# A nanobody against an anti-sigma factor antagonist

The target is an anti-sigma factor antagonist from an Acidobacteriota bacterium.

Target sequence: MGSQTMPLEITQRETNGIYLLALKGRLVLGQENGGLLAMTDNLLASGATRIVINLEQVNYVDSAGLGALIEIHRKTKAKGGGLKLCNLGPNLRRALEIARLLPIFETCPTETAAVASF

Starting nanobody, numbered sequentially along the chain: QVKLEESGGGLVQAGGSLRLSCAASGRTFRIGIMGWFRQTPGKERELVAAIFLRIGYPHYADSVKGRFTISRDNAKSTVYLQMNSLKPEDTAVYYCAAIPGYLIYDYWGPGTQVTVSS

Here is the predicted structure of the unmutated complex.
């Protein structure tokens, strides 16, 4: 039997110095958060400062997953860039609204909008 | 099972200060979110402040920014709310709440009254 860990798939693209990370699966405590943070740390170490995270195919986020997004937010801001989230599904958006945590993040409806807003 | 217990509420004159504490017992949250809500009669509870416990990242409602400071002591499983420059409109019952995993405040304290006289 395979691991009980639920994988998170991350696809990286770049346009005009902005790095686009499309996430698929669950952003939760464990190797999922670790993988995302490791990838963004590598990007930042290579000079990246502007990151868009596309949440269209993310179906579950826990408090540790939000913590990872905040770490990326702080790290990108510290380098003079920023983090934007896009394509929040209605269930995740509503969960963040009910928890009163949505205002923490800069959100855009699409990748194109997020890139344009830099 | 987690039990949350608030302390530090009371009566204070406008312009004064109070410090609220929320101790968590039973099980420690090292990576969750804890926060303070407040409620006046006839209104829904509103978020005052929240803190991501692992990284110490604070989030504030607009109405309290610059006046209130949330902090945590993970060794004591305790979250604090320093309330400065208090106004009569800050009068409310203040509740400590916690998100252990998913984005739902599953645990609530019994509340502590804060009354700010003019």
């Amino acid at each position: 039997m395979g691991s009980q860990t639920m994988p998170l798939e991350i696809t990286q693209r770049e346009t005009n110095g902005i790095y686009l990370l499309a996430l698929k699966g669950r952003l939760v405590l464990g190797q999922e958060n670790g993988g995302l943070l490791a990838m963004t740390d590598n990007l930042l170490a290579s000079g990246a400062t502007r990151i868009v995270i596309n949440l269209e195919q993310v179906n579950y986020v826990d408090s540790a997953g939000l913590g990872a997004l905040i770490e990326i937010h702080r790290k990108t801001k510290a380098k003079g860039g920023g983090l934007k989230l896009c394509n929040l599904g209605p269930n995740l958006r509503r969960a963040l609204e009910i928890a009163r945590l949505l205002p923490i993040f800069e959100t855009c409806p699409t990748e194109t909008a997020a890139v344009a807003s830099f | 099972q987690v039990k949350l217990e608030e302390s530090g509420g009371g009566l204070v004159q406008a312009g004064g200060s109070l410090r609220l504490s929320c101790a968590a017992s039973g099980r420690t949250f090292r990576i969750g979110i804890m926060g303070w809500f407040r409620q006046t009669p006839g209104k829904e509870r509103e978020l005052v402040a929240a803190i991501f416990l692992r990284i110490g990242y604070p989030h504030y409602a607009d109405s309290v920014k610059g006046r209130f400071t949330i902090s945590r002591d993970n060794a004591k499983s305790t979250v604090y709310l320093q309330m400065n420059s208090l106004k009569p409109e800050d009068t409310a019952v203040y509740y400590c709440a916690a998100i252990p995993g998913y984005l739902i405040y599953d645990y609530w304290g019994p509340g502590t009254q804060v009354t700010v006289s003019s």

All structures and binding changes described here are computational predictions, not observations.

## 1. Candidate Y105F

Binder Y105, in CDR3, rests against target A99 and hydrogen-bonds to its backbone. In the Y105F variant, predicted recognition of the target is far poorer than in the starting design. Phenylalanine keeps the packing but lacks the hydroxyl, whose bond probably anchors the loop. Binder G101 also loses a hydrogen bond to target S63, and a new salt bridge from binder E44 to target R100 does not compensate.

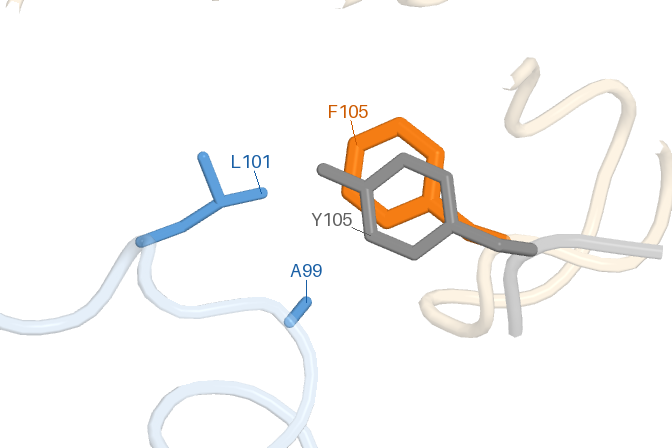
Y105F beside target A99 and L101, with the old side chain gray, the new one orange and target residues blue. These views use one predicted model apiece and draw its polar contacts as dashes; the description keeps to bonds found in a majority of the models.

## 2. Candidate I99L

Binder I99, in CDR3, only grazes target S63, A99 and L101. Should I99L be made, recognition is expected to deteriorate. Leucine grazes the same residues, and binder P100 even gains a backbone hydrogen bond to S63, so the contacts do not explain the decline.

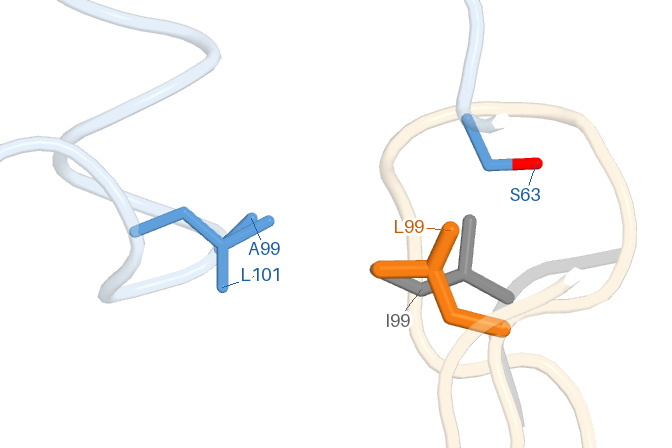
I99L with target S63, A99 and L101.

## 3. Candidate G32R/Y105A

Binder G32, in CDR1, lies at the edge of target S63, while Y105 holds target A99. The binder with G32R/Y105A is predicted to underperform the starting design by a wide margin. No reliable bound arrangement emerges. Arginine may crowd a tight spot, and alanine removes both ring and hydroxyl; either could be responsible.

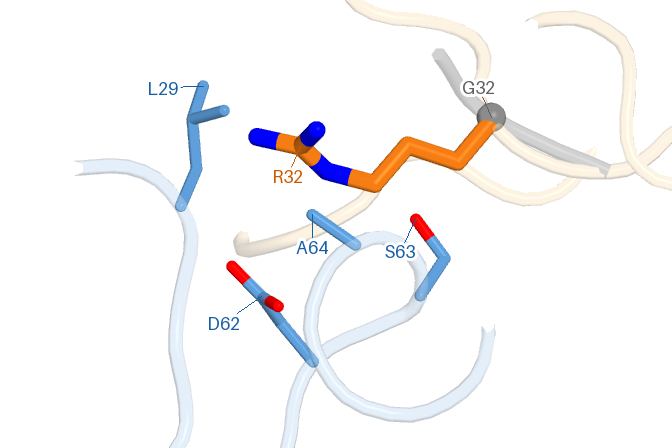
G32R, laid onto the earlier design's pose, near target L29, D62, S63 and A64.

## 4. Candidate I55M

Binder I55, in CDR2, packs against I70 and E71 on a target helix. When I55M is applied, modelled contact with the target weakens sharply. Methionine merely brushes E71, although binder R45 gains a backbone hydrogen bond to target R100. A compact, branched side chain seems to fit this helix better than a long, flexible one.

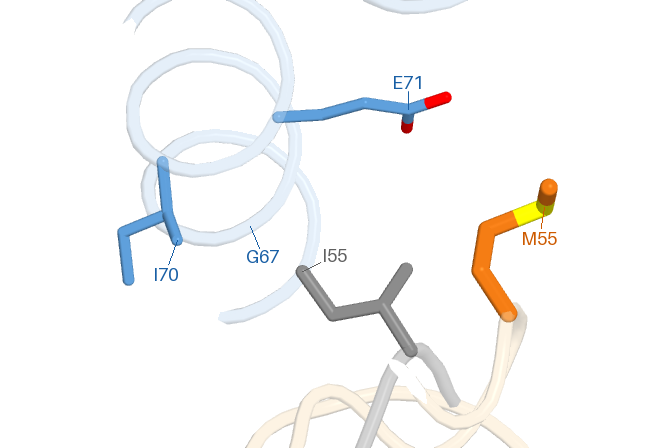
I55M with target G67, I70 and E71.

## 5. Candidate L103M

Binder L103, in CDR3, sits against target S63, A95 and L96. Within the binder, the L103M change greatly decreases predicted affinity. Methionine trades those neighbors for target L66. Both side chains are nonpolar, so shape probably matters here as well as hydrophobicity.

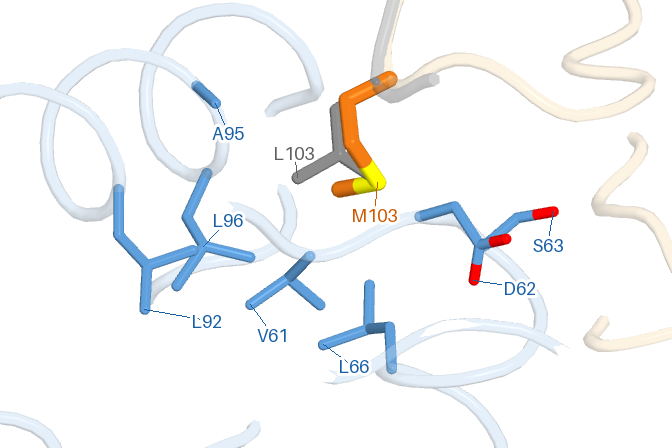
L103M among target S63, L66, A95 and L96.

## 6. Candidate I31E/L103I

Binder I31, in CDR1, touches target L29, and L103 meets target S63, A95 and L96. In the I31E/L103I variant, predicted recognition is improved over the starting design. E31 keeps L29, adds target A64 and makes a backbone hydrogen bond to S63. I103 keeps L96 and now reaches target V61, D62 and L66. Both may tighten the grip around S63, but neither can be credited alone. This candidate becomes the best design so far and the base for further edits.

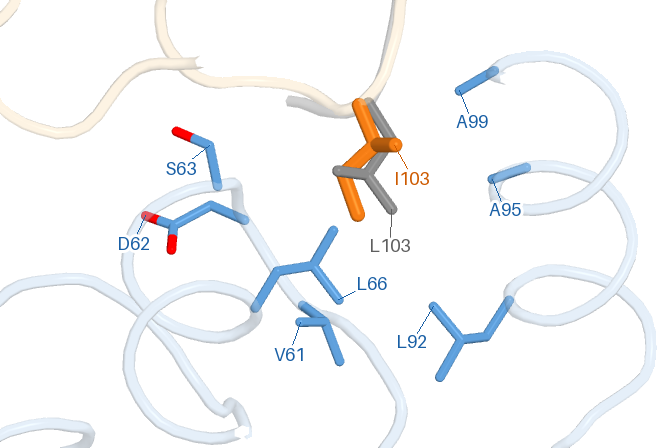
L103I among target V61, D62, S63, L66 and A95.

## 7. Candidate R54A/Y57F

In CDR2, binder R54 forms a salt bridge with target E71, while Y57 lies against target I70, H73 and R74 and hydrogen-bonds to H73. Should R54A/Y57F be made, predicted recognition will deteriorate. A54 finds no lasting partner, and F57 exchanges H73 for target I104. Binder I55 gains target G67, but G101 loses a bond to target S63. The missing polar links are a likely cause, though their shares cannot be separated.

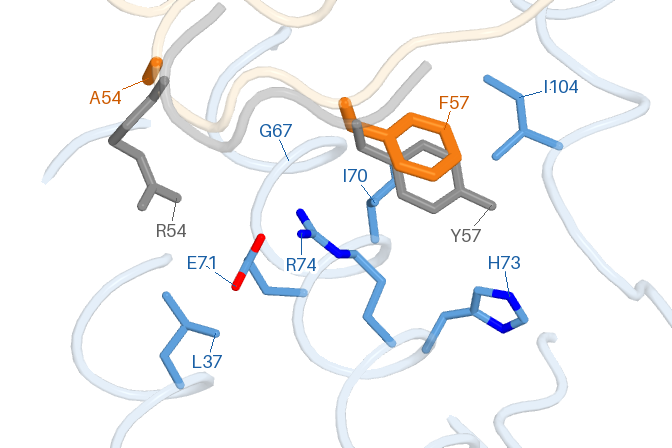
R54A/Y57F with target I70, E71, H73, R74 and I104.

## 8. Candidate I55L/Y105G

Binder I55 leans on target I70, and Y105 bonds to the backbone of target A99. The binder with I55L/Y105G is expected to fall far short of the best design so far. Its position on the target is uncertain. Glycine removes the tyrosine side chain and may loosen CDR3, which leaves the effect of leucine unknown.

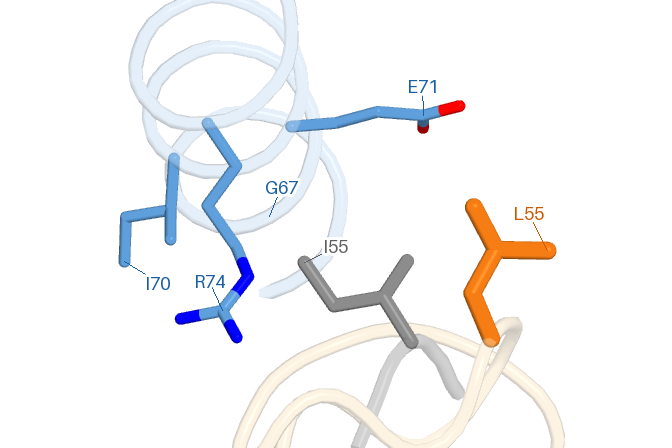
I55L with target G67, I70, E71 and R74.

## 9. Candidate G101K/Y105F

Binder G101, in CDR3, hydrogen-bonds through its backbone to both the backbone and side chain of target S63; Y105 engages target A99. When G101K/Y105F is applied, computed contact should weaken greatly. K101 keeps only the backbone-to-backbone bond, and F105 packs without bonding. Binder I103 gains target A95, but E31 leaves target A64 and Y57 leaves target H73. Y105F was costly alone, so lysine need not be the cause.

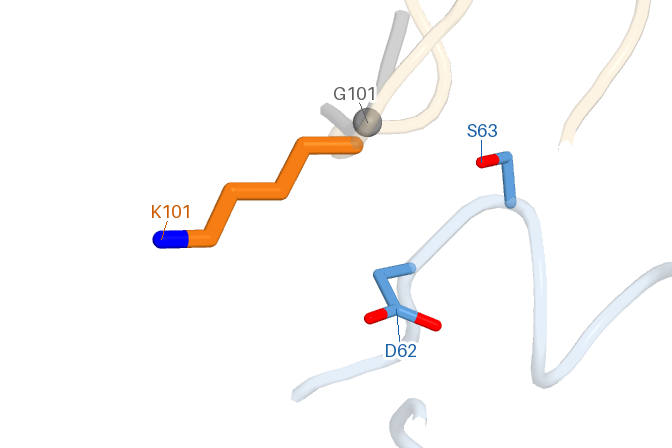
G101K beside target D62 and S63.

## 10. Candidate F52W/G101S

Binder F52, in CDR2, covers target L66, G67, I70 and I104, while G101 bonds to target S63. Within the binder, the F52W/G101S change decreases predicted affinity. Serine preserves the hydrogen bonding, but tryptophan loses I104, and binder I33 parts from S63. The larger ring may sit less well on this nonpolar patch, although serine could also contribute.

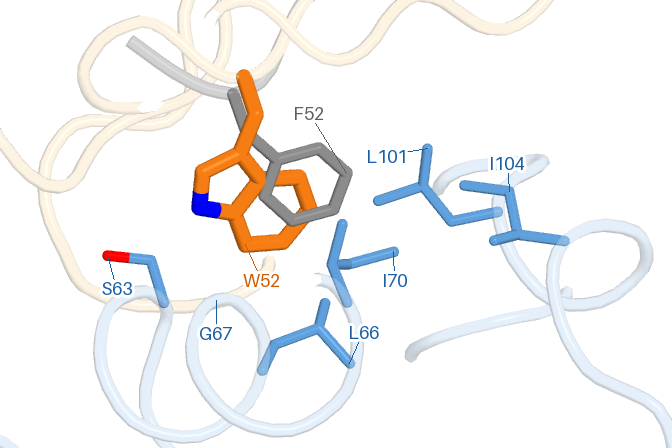
F52W with target L66, G67, I70 and I104.

## 11. Candidate R54A/I103L

Binder R54 pairs with target E71, and I103 nestles against target V61, D62, L66 and L96. In the R54A/I103L variant, modelled recognition is much poorer than in the best design so far. The salt bridge disappears, and the restored leucine touches D62, S63 and L66 but misses V61 and L96. Binder Y57 also leaves target H73. Lost charge pairing and shifted nonpolar packing may both count.

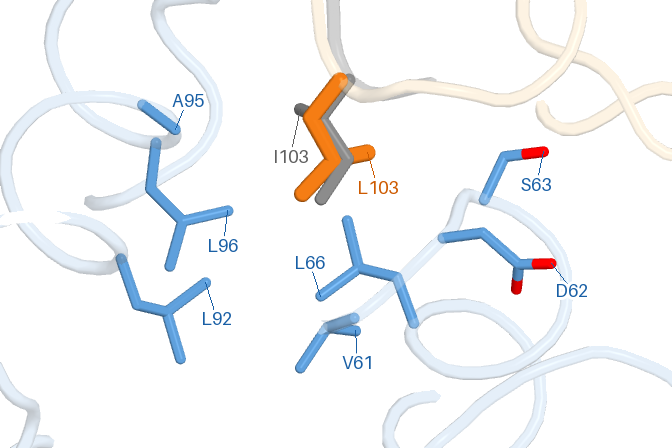
I103L among target V61, D62, S63, L66 and L96.

## 12. Candidate R54S/I55F

Binder R54 and I55 hold target E71 and I70, respectively. Should R54S/I55F be made, recognition is predicted to deteriorate severely. S54 only skims target S63 and A64, while F55 lands on A64 and G67. Binder I33 loses its contact with S63, and G101 loses a bond to it. The binder appears displaced along the helix, perhaps because the charge pair is gone or the ring needs more room.

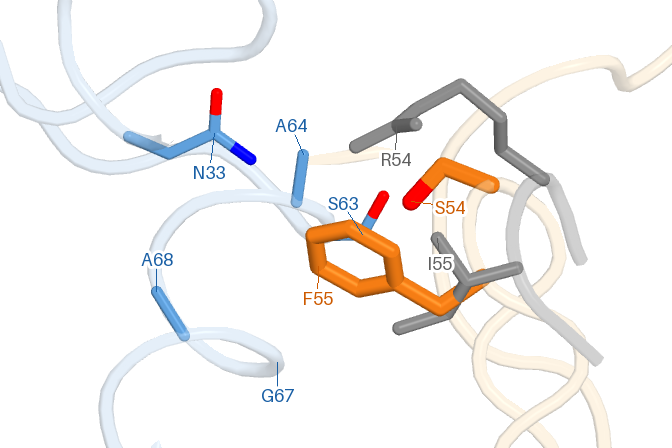
R54S/I55F with target S63, A64 and G67, the old binder laid onto the new pose.

## 13. Candidate I33S/Y105H

Binder I33, in CDR1, presses on target S63, and Y105 meets target A99. The binder with I33S/Y105H is computed to underperform the best design so far heavily. It has no dependable pose. Serine offers less packing surface, and histidine probably cannot reach as far as the tyrosine hydroxyl, but the two effects are entangled.

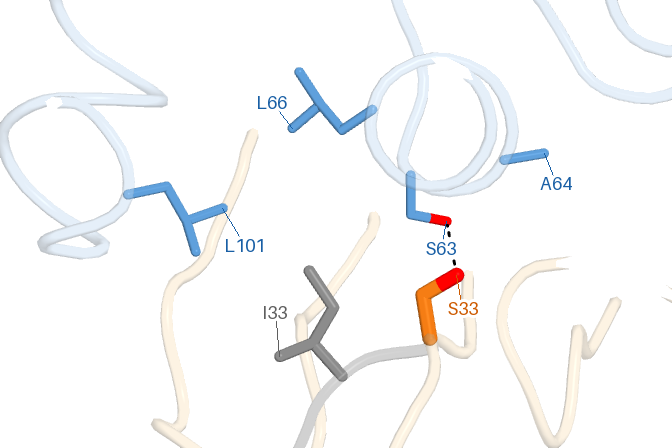
I33S with target S63, A64, L66 and L101.

## 14. Candidate Y102V

Binder Y102, in CDR3, packs against target Y60. When Y102V is applied, predicted contact with the target strengthens. Valine hardly reaches Y60, while neighboring binder I103 gains target A95. The aromatic contact thus seems dispensable, and a smaller, branched residue may let the loop settle more closely. Y102V joins I31E/L103I in the best design so far.

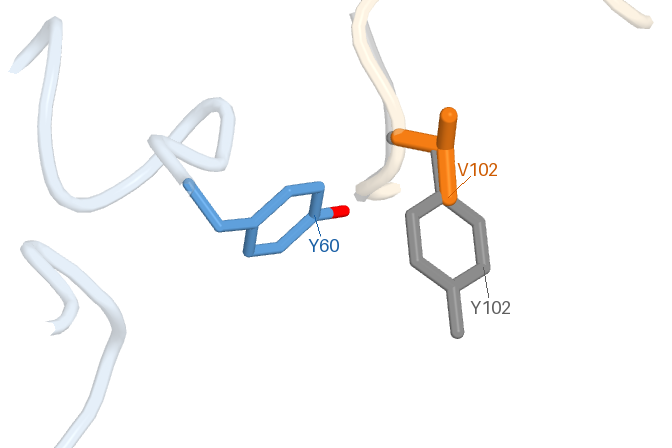
Y102V beside target Y60.

## 15. Candidate G32T/Y105S

Binder G32 just reaches target S63, and Y105 packs and bonds at target A99. Within the binder, the G32T/Y105S change sharply decreases expected affinity. No convincing complex is predicted. Serine has a hydroxyl but is probably too short to replace that of tyrosine, and threonine may add unwelcome bulk at position 32.

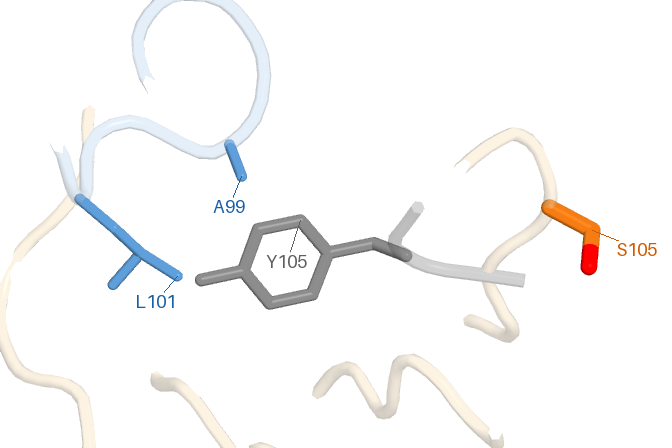
Y105S, laid onto the earlier design's pose, near target A99 and L101.

## 16. Candidate I55L/Y57F

Binder I55 now touches target I70 and E71 and makes a backbone hydrogen bond to R74; Y57 rests on target I70 and H73. In the I55L/Y57F variant, predicted recognition is far poorer than in the best design so far. L55 retains only E71, F57 only I70, and binder G101 loses a bond to target S63. Together, these conservative edits seem to loosen the fit of CDR2 on the helix.

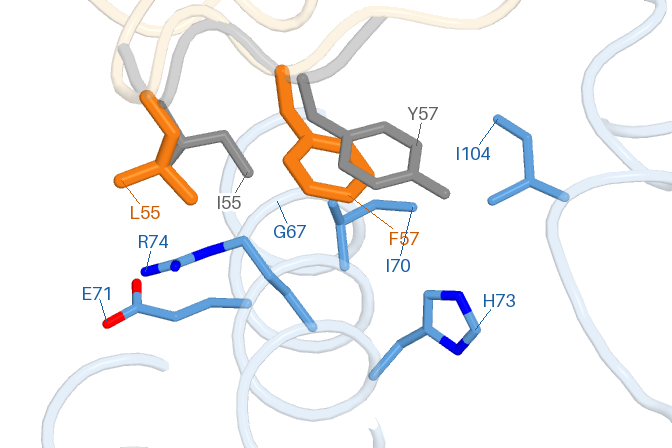
I55L/Y57F with target I70, E71, H73 and R74.

## 17. Candidate F52G/G101E

Binder F52 spans target L66, G67, I70 and I104, and G101 lies against target S63. Should F52G/G101E be made, modelled recognition will deteriorate drastically. The binder cannot be placed with confidence. Removing the ring would leave a nonpolar patch uncovered, while glutamate might be repelled by nearby target D62.

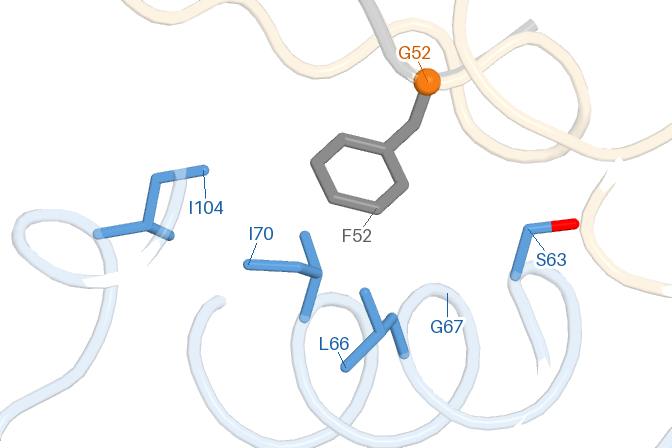
F52G, laid onto the earlier design's pose, with target L66, G67, I70 and I104.

## 18. Candidate Y105P

Binder Y105 still supplies packing and a hydrogen bond at target A99. The binder with Y105P is predicted to lag far behind the best design so far. Proline touches A99 but cannot donate the bond. Binder I104 gains target A95, while Y57 loses target H73, I103 loses target D62, and G101 loses a bond to target S63. As with phenylalanine, packing alone appears insufficient.

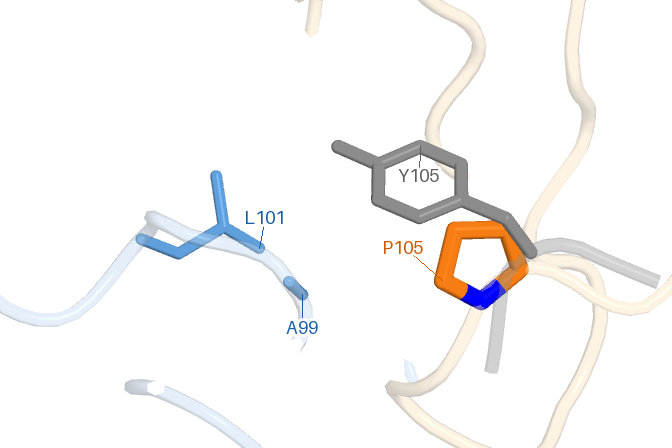
Y105P beside target A99 and L101.

## 19. Candidate Y57D/Y105H

Binder Y57 contacts target I70 and H73, and Y105 contacts target A99. When Y57D/Y105H is applied, computed contact should weaken markedly. No trustworthy pose results. Aspartate puts a charge beside nonpolar I70, and histidine again replaces the tyrosine at 105; either may undermine the fit.

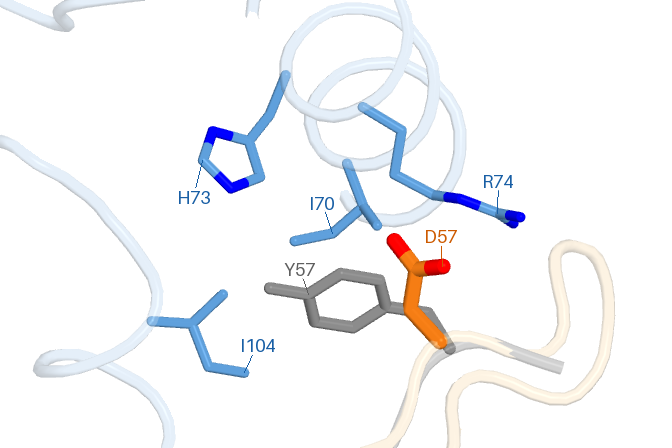
Y57D, laid onto the earlier design's pose, with target I70, H73, R74 and I104.

## The resulting design

The best design overall carries I31E/Y102V/L103I. It is predicted to bind far better than the starting nanobody, and its interface is modelled with confidence.

Final sequence: QVKLEESGGGLVQAGGSLRLSCAASGRTFREGIMGWFRQTPGKERELVAAIFLRIGYPHYADSVKGRFTISRDNAKSTVYLQMNSLKPEDTAVYYCAAIPGVIIYDYWGPGTQVTVSS

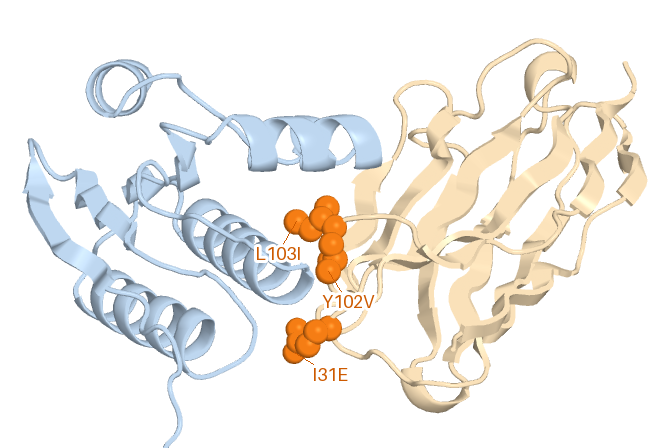
The final complex, with the target pale blue, the binder pale orange and side chains that differ from the start as orange spheres.

## What this target asks of a binder

The predictions favor a close fit around target S63, made by binder E31, I33 and the backbone of G101. Beside it, they favor isoleucine at binder 103, against target V61, D62, L66 and A95, although E31 and I103 were only introduced together. At binder 102, valine is preferred to tyrosine.

Along the target helix from L66 to R74, the favored binder residues are phenylalanine at 52 for the nonpolar patch, arginine at 54 for E71, branched isoleucine at 55 and tyrosine at 57. The evidence for 52, 54 and 57 comes from paired edits. Binder L47 and H59 add packing on target R100 and I104, but were never varied.

The clearest preference is for tyrosine at binder 105, whose hydroxyl reaches the backbone of target A99; every candidate replacing it is predicted to bind far worse. The predictions also advise against methionine at binder 55 or 103, leucine at 99 and, less certainly, replacing the glycines at 32 and 101.